Mutating a nanobody against a TerB family protein

The target is a TerB family tellurite resistance protein from Bacteroidales.

Target sequence: MLTQNQKIAFTSILIEMANADGLIDARECVAVKKILSSLGVDNETFLLAREIPLPLAIDVMENASTEGKIFLAKKLVEVIDADEKVADTEIALLNAVAHRLKIDSYFK

Starting nanobody, numbered sequentially along the chain: QVQLVESVGGLVQPGDSLRLSCAASGPIFSRISFAWFRQVPGKEREFVSHITSDGSTDYADSVEGRFTISRDSAKRTVYLQMNTLAPEDTAAYYCAASGRKYRFERSASPFRSWGQGTLVTVSS

Co-folded model of the target and the binder:
């Protein structure tokens, strides 16, 4: 369960994950598109999410429920698992999210 | 990048066994691959072993049958069990990590994260 502001922040983090190495893998792109569609993210929400700096998006997600944070963790893993390779920038982003949201133990 | 910390190595006799461990930080452990390399001073870093994210293993010819690489996701730790050690196994041992999940890699370049190294000495 995410508020509208949290949905925007969530989308921003997913976009950052997909663009993390500057090389967009088609499987990751499909995974992200599928996730955003399932959340009902419309074009307006997507455009807003593109403008939000990553630190602000993480700050917004810090206020999410535990369930919301775990949902983000699961979706980030789905994006990472879509490809045969994990980029260094994806590792860094996942590390930052896990630390800031205090959900590291959930990524076992 | 993944922070990697090797266990303390040791001074052992020929024929002895020693187990190295490599603790990996962060949430990505189960989704990346790990390797051990070794280096004798004055020589190039040499491939020892590689374990993929799904547990498949590869070994340099010089260690196959004597060394075993393994991983434990609950502990976020990679191991190198070294049996039947010989003086030619004396080296600094390094663990390394790569975002390439399933393909075996014997060269160092795909490995973007490295431990500080730990010395294993087998007396001659």
């Amino acid at each position: 369960m995410l508020t509208q502001n949290q949905k925007i922040a969530f989308t921003s983090i997913l976009i950052e994950m997909a663009n993390a190495d500057g090389l967009i893998d088609a499987r990751e792109c499909v995974a992200v598109k599928k996730i955003l569609s399932s959340l009902g993210v419309d074009n307006e929400t997507f455009l807003l999410a593109r403008e939000i700096p990553l630190p602000l998006a993480i700050d917004v997600m810090e206020n999410a429920s535990t369930e919301g944070k775990i949902f983000l963790a699961k979706k980030l893993v789905e994006v990472i698992d879509a490809d045969e390779k994990v980029a260094d920038t994806e590792i860094a982003l996942l590390n930052a999210v896990a630390h800031r949201l205090k959900i590291d133990s959930y990524f076992k | 990048q993944v922070q990697l910390v090797e266990s303390v190595g040791g001074l052992v006799q020929p024929g002895d066994s020693l187990r190295l461990s490599c603790a990996a930080s962060g949430p990505i452990f189960s989704r990346i691959s790990f390797a051990w390399f070794r280096q004798v001073p004055g020589k190039e870093r040499e491939f020892v072993s590689h374990i993929t994210s799904d547990g498949s293993t590869d070994y340099a010819d010089s260690v196959e049958g004597r060394f075993t690489i393994s991983r434990d996701s609950a502990k976020r730790t990679v191991y190198l069990q070294m049996n039947t050690l010989a003086p030619e196994d004396t080296a600094a041992y390094y663990c390394a990590a790569s975002g390439r999940k399933y393909r075996f890699e014997r060269s160092a370049s795909p490995f973007r994260s490295w431990g500080q190294g730990t010395l294993v000495t087998v007396s001659s």

Every structure and binding outcome here is a computational prediction rather than a measurement.

1. R100D, F104P and A108P, in the binder's CDR3: a predicted regression from the starting sequence, which remains the working design. Arg100 only grazes target Glu84 and Lys85, and the other two make no lasting contact, yet the mutant cannot be placed reliably. The prolines may distort the loop, though the charge reversal could also contribute.

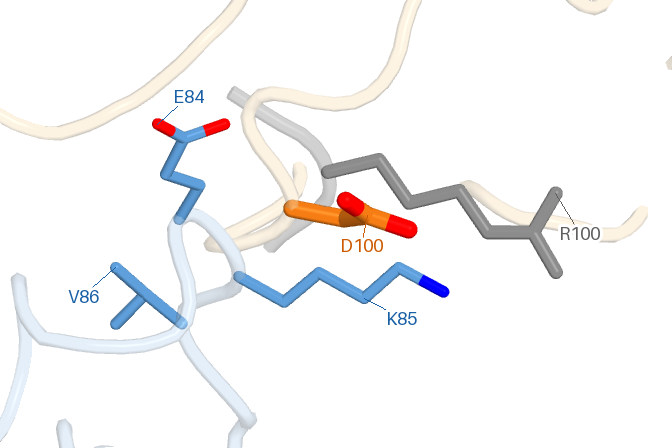
R100D near target Glu84, Lys85 and Val86, with the old side chain gray, the new one orange and target residues blue. Throughout, dashed lines are the polar contacts of just the one model drawn; the discussion ignores those that don't recur across predictions.

2. With K101H and R103T in CDR3, predicted binding suffers. Binder Lys101 hydrogen-bonds to the backbone of target Ile80 and Asp83 and pairs main chains with Glu84, while binder Arg103 merely brushes that glutamate. The mutant has no clear binding mode, perhaps because histidine lacks lysine's reach and dependable charge.

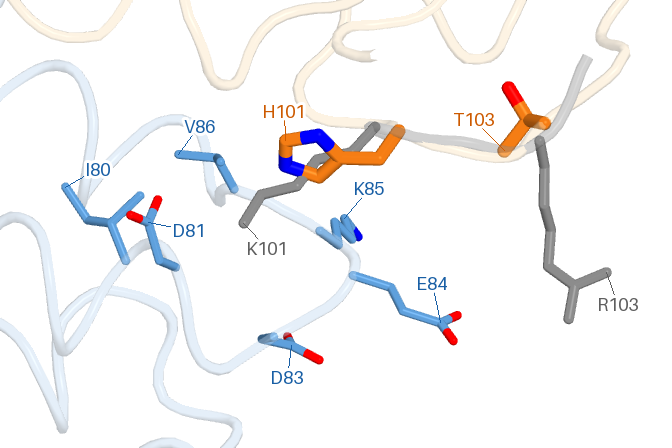
K101H and R103T overlaid on the earlier pose, with target Ile80, Asp83 and Glu84.

3. Against the target, the P27L mutant is predicted to perform worse than the working design. Pro27, in CDR1, rests against target Leu94, Asn95, Ala98 and Phe107, and with leucine the docking becomes uncertain. This helical surface seems to suit the compact ring, which may also hold the loop in shape.

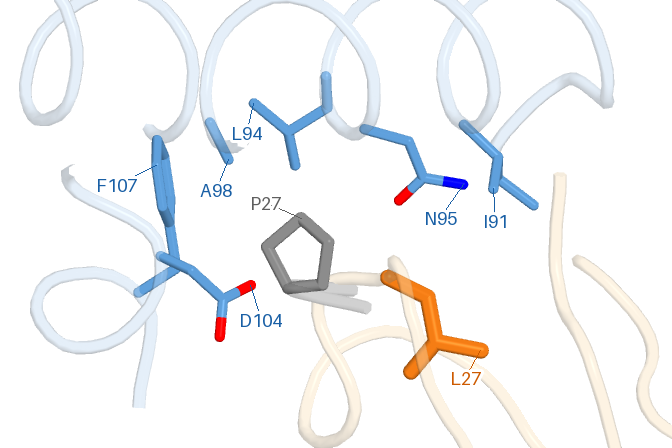
P27L overlaid on the earlier pose, with target Leu94, Asn95, Ala98 and Phe107.

4. Here G26R, P27I and I32R in CDR1 lower predicted binding. Gly26 skims target Asn95 and Asp104, and binder Ile32 leans on target Val86; the mutant finds no settled position. Losing the proline and putting charge beside a hydrophobic patch are both plausible causes.

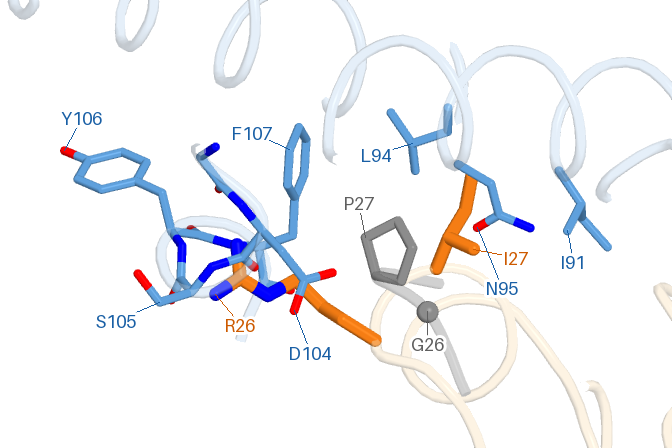
P27I and G26R overlaid on the earlier pose, with target Leu94, Asn95 and Asp104.

5. With R103K installed in CDR3, the nanobody is predicted to be a far superior binder, and it becomes the working design. The arginine only brushes target Glu84, and the lysine, also positive, has no consistent partner. The contacts do not explain this gain.

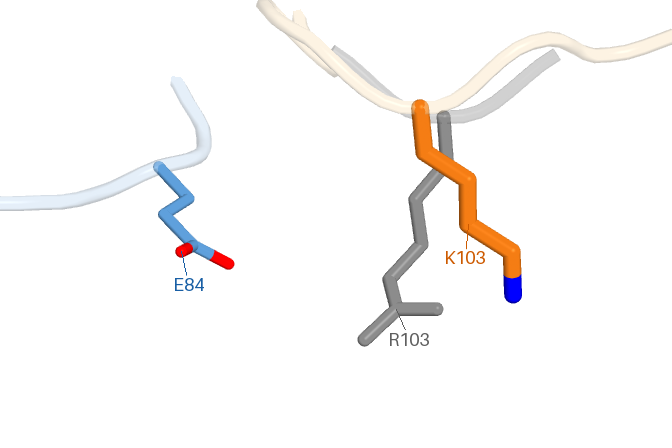
R103K beside target Glu84.

6. I28F, in CDR1: a large predicted regression from the working design. Ile28 nestles among target Ile80, Val86, Ile91 and Leu94, whereas the phenylalanine mutant has no convincing fit. Both side chains are hydrophobic, so the ring's size or shape is probably the difficulty.

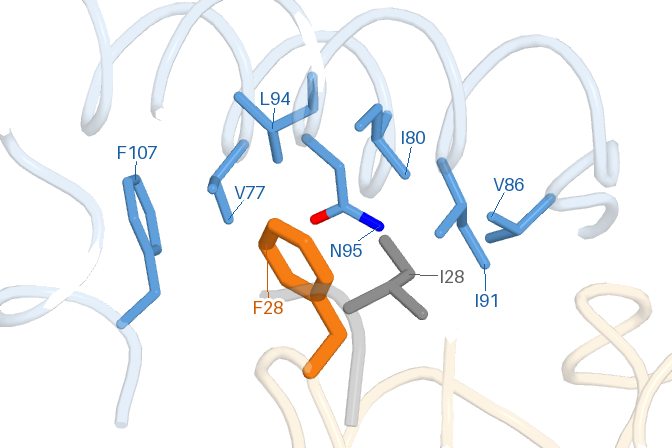
I28F among target Ile80, Val86, Ile91 and Leu94.

7. With G26F, S30D and I32L in CDR1, predicted binding improves, and all three are carried forward. Phe26 lies against target Ile91, as does Leu32, whose predecessor touched target Val86. Asp30 only grazes target Lys108, giving up serine's hydrogen bond to that backbone. Nearby, binder Gln3 gains a hydrogen bond to target Asn95, and binder Val2 leaves target Ile91. Binder Pro27 trades target Leu94 for Asp104, and binder Ile28 trades target Val86 for Phe107. Better burial of target Ile91 may be the benefit, but no single mutation can be credited.

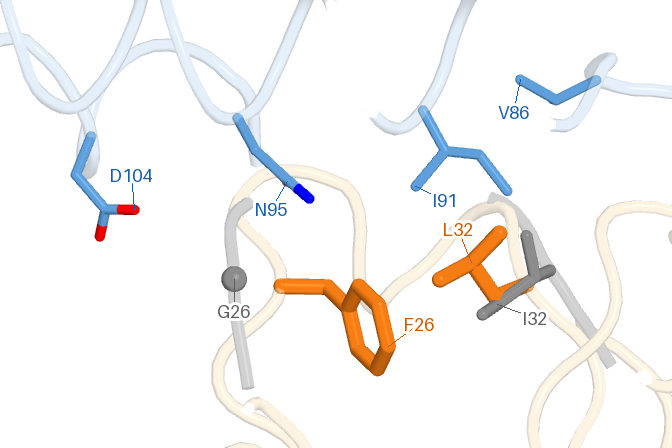
G26F and I32L with target Val86, Ile91, Asn95 and Asp104.

8. Against the target, the F26L, L32M and G99K mutant is predicted to perform far worse than the working design. Both CDR1 residues covering target Ile91 change, as does CDR3's Gly99, which shares a main-chain hydrogen bond with target Val86. No reliable complex emerges. So close a backbone approach may leave no room for lysine.

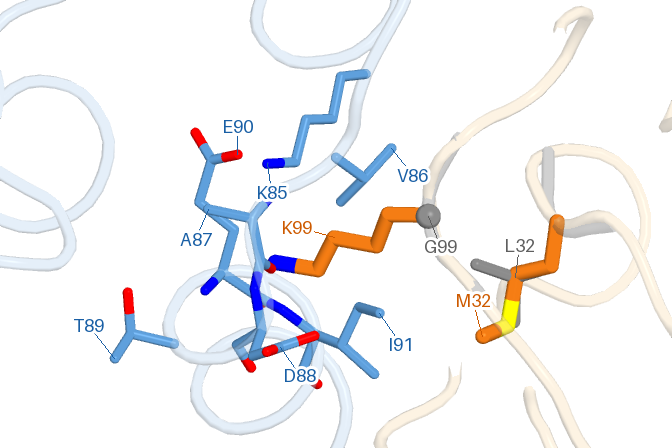
G99K and L32M overlaid on the earlier pose, with target Val86, Asp88 and Ile91.

9. Here P27G and L32I in CDR1 sharply lower predicted binding. Pro27 meets target Asn95, Ala98, Asp104 and Phe107, and binder Leu32 meets target Ile91; the mutant's placement is uncertain. Earlier designs accommodate Ile32, so I suspect the glycine, which removes the ring and loosens the backbone.

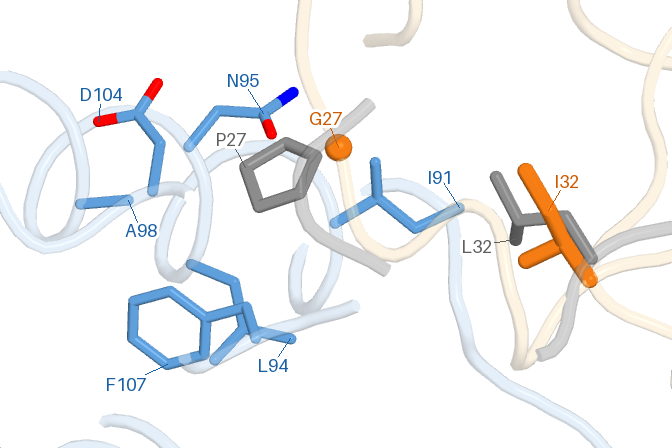
P27G and L32I with target Ile91, Asn95, Ala98 and Phe107.

10. With D30E and R31L in CDR1 and Y102W in CDR3, the nanobody is expected to be a far inferior binder. Arg31 forms a salt bridge with target Asp81, touches Ile80 and hydrogen-bonds to the Phe107 backbone. Binder Asp30 hardly reaches target Lys108, and binder Tyr102 lies against target Glu84. The mutant docks ambiguously, plausibly because leucine can supply neither of arginine's polar interactions.

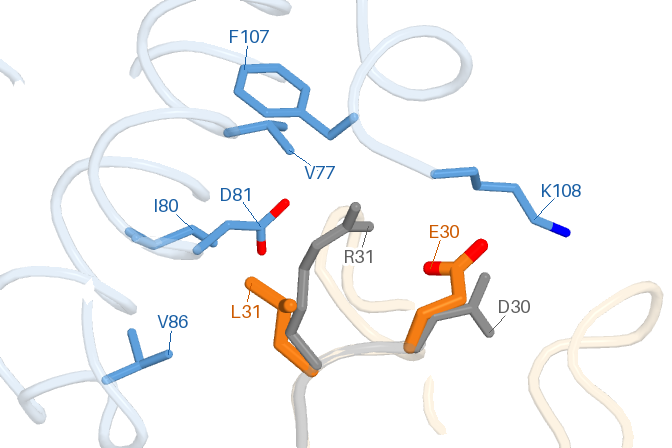
R31L and D30E overlaid on the earlier pose, with target Asp81, Phe107 and Lys108.

11. G99S and Y102H, in CDR3: a large predicted regression from the working design. Gly99 bonds to the main chain of target Val86 and the tyrosine covers target Glu84, but the mutant has no well-defined orientation. Even serine may crowd the backbone pairing, although the smaller ring at 102 could equally be responsible.

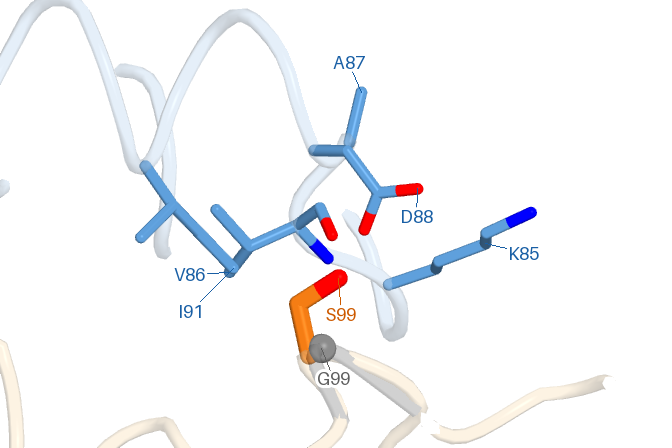
G99S overlaid on the earlier pose, with target Lys85, Val86 and Ala87.

12. With I28R and L32D in CDR1 and K101P in CDR3, predicted binding suffers badly. Ile28 and Leu32 together cover target Ile80, Ile91, Leu94 and Phe107, while binder Lys101 now adds a salt bridge with target Asp81 to its backbone bonds. No dependable arrangement remains. The new charges probably suit this greasy surface poorly, and proline lacks both lysine's amine and a backbone NH.

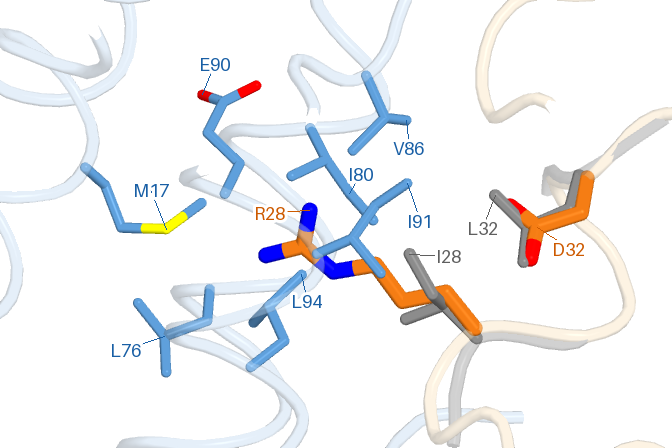
I28R and L32D overlaid on the earlier pose, with target Ile80, Ile91 and Leu94.

13. Against the target, the P110D and R112S mutant is predicted to perform better than the working design, and replaces it. In CDR3, Ser112 hydrogen-bonds to target Asp88 where arginine made a salt bridge, and neither residue at 110 has a stable contact. Binder Ile28 also regains target Val86. The loop may settle more comfortably, though either mutation could be the cause.

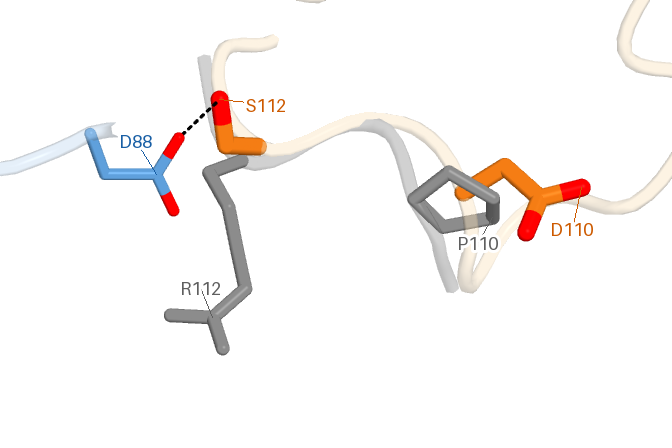
R112S and P110D with target Asp88.

14. Here I28P in CDR1 and S112G in CDR3 greatly lower predicted binding. Ile28 sits among target Ile80, Val86, Leu94 and Phe107, and the serine bonds to target Asp88; the mutant cannot be positioned with confidence. Proline probably fills the hydrophobic patch poorly, and glycine has no hydroxyl to offer.

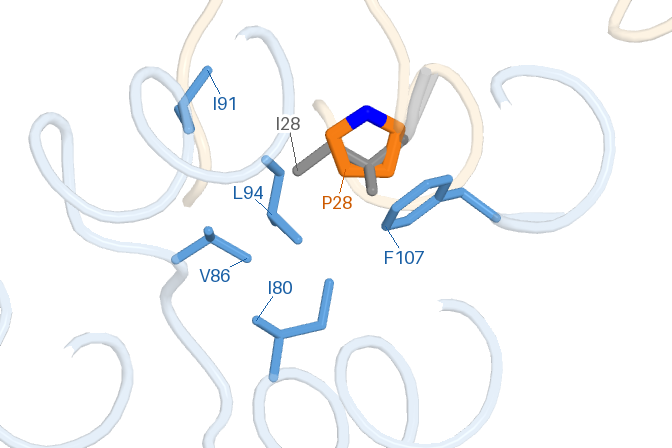
I28P overlaid on the earlier pose, with target Ile80, Val86, Leu94 and Phe107.

15. With F26M, P27R and R31N installed in CDR1, the nanobody is predicted to be a much weaker binder. The mutations replace the phenyl ring on target Ile91, the proline against target Ala98 and the arginine paired with target Asp81, leaving the complex unresolved. Arginine may be too bulky at 27, and asparagine is short and uncharged, but the effects cannot be separated.

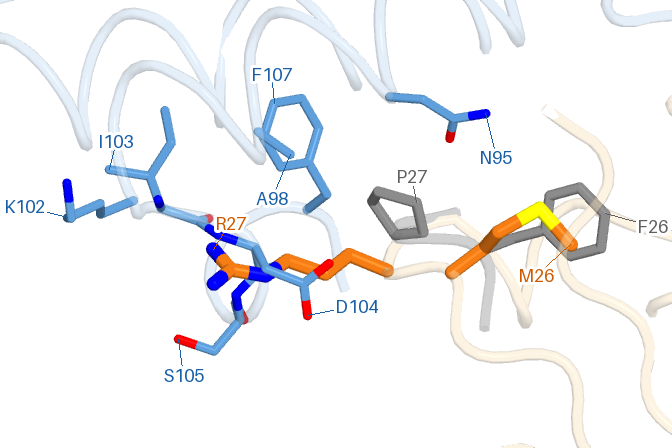
P27R and F26M overlaid on the earlier pose, with target Asn95, Ala98 and Asp104.

16. P27D in CDR1 and Y102F in CDR3: a large predicted regression from the working design. Pro27 lies against target Ala98 and Phe107, among others, and binder Tyr102 against target Glu84; the mutant has no trustworthy placement. Phenylalanine keeps the aromatic ring, so exchanging proline for a charged residue seems the likelier cause.

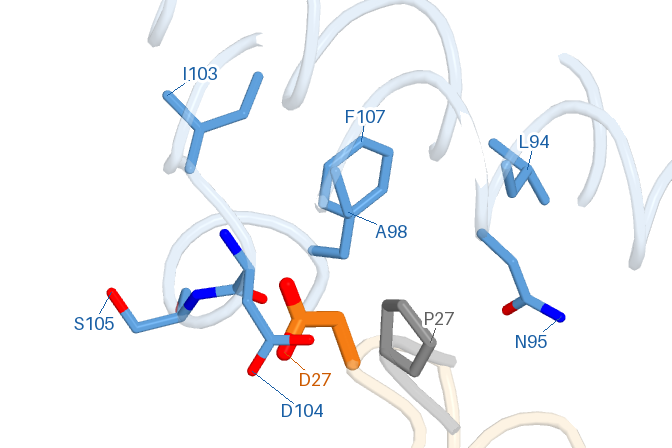
P27D overlaid on the earlier pose, with target Asn95, Ala98, Asp104 and Phe107.

The best design is mutant 13, carrying G26F, S30D, I32L, R103K, P110D and R112S. It is predicted to bind far better than the start, with moderate confidence in the modelled interface.

Final sequence: QVQLVESVGGLVQPGDSLRLSCAASFPIFDRLSFAWFRQVPGKEREFVSHITSDGSTDYADSVEGRFTISRDSAKRTVYLQMNTLAPEDTAAYYCAASGRKYKFERSASDFSSWGQGTLVTVSS

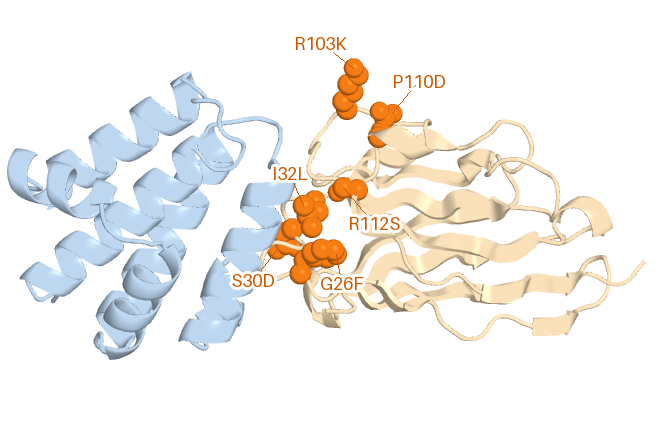
The final complex, with the target pale blue, the binder pale orange and side chains that differ from the start as orange spheres.

The predictions favor a binder whose CDR1 fits the target's hydrophobic surface closely: a compact proline at 27, isoleucine at 28, and phenylalanine and leucine at 26 and 32 over target Ile91. They also favor long, positive side chains at binder 31 and 101, reaching target Asp81 and exposed backbone. In CDR3, Gly99 and Lys101 pair main chains with target Val86 and Glu84, binder Tyr102 rests on that glutamate, and serine at 112, tested alongside Asp110, suffices for target Asp88. Lysine is strongly preferred to arginine at binder 103, for reasons the contacts leave open.

The clearest things to avoid are leucine at 27 and phenylalanine at 28, each tested alone. Combined mutations also argue, less directly, against charges at 27, 28 or 32, a side chain at 99, new prolines in these loops, and losing the binder's Arg31 or Lys101.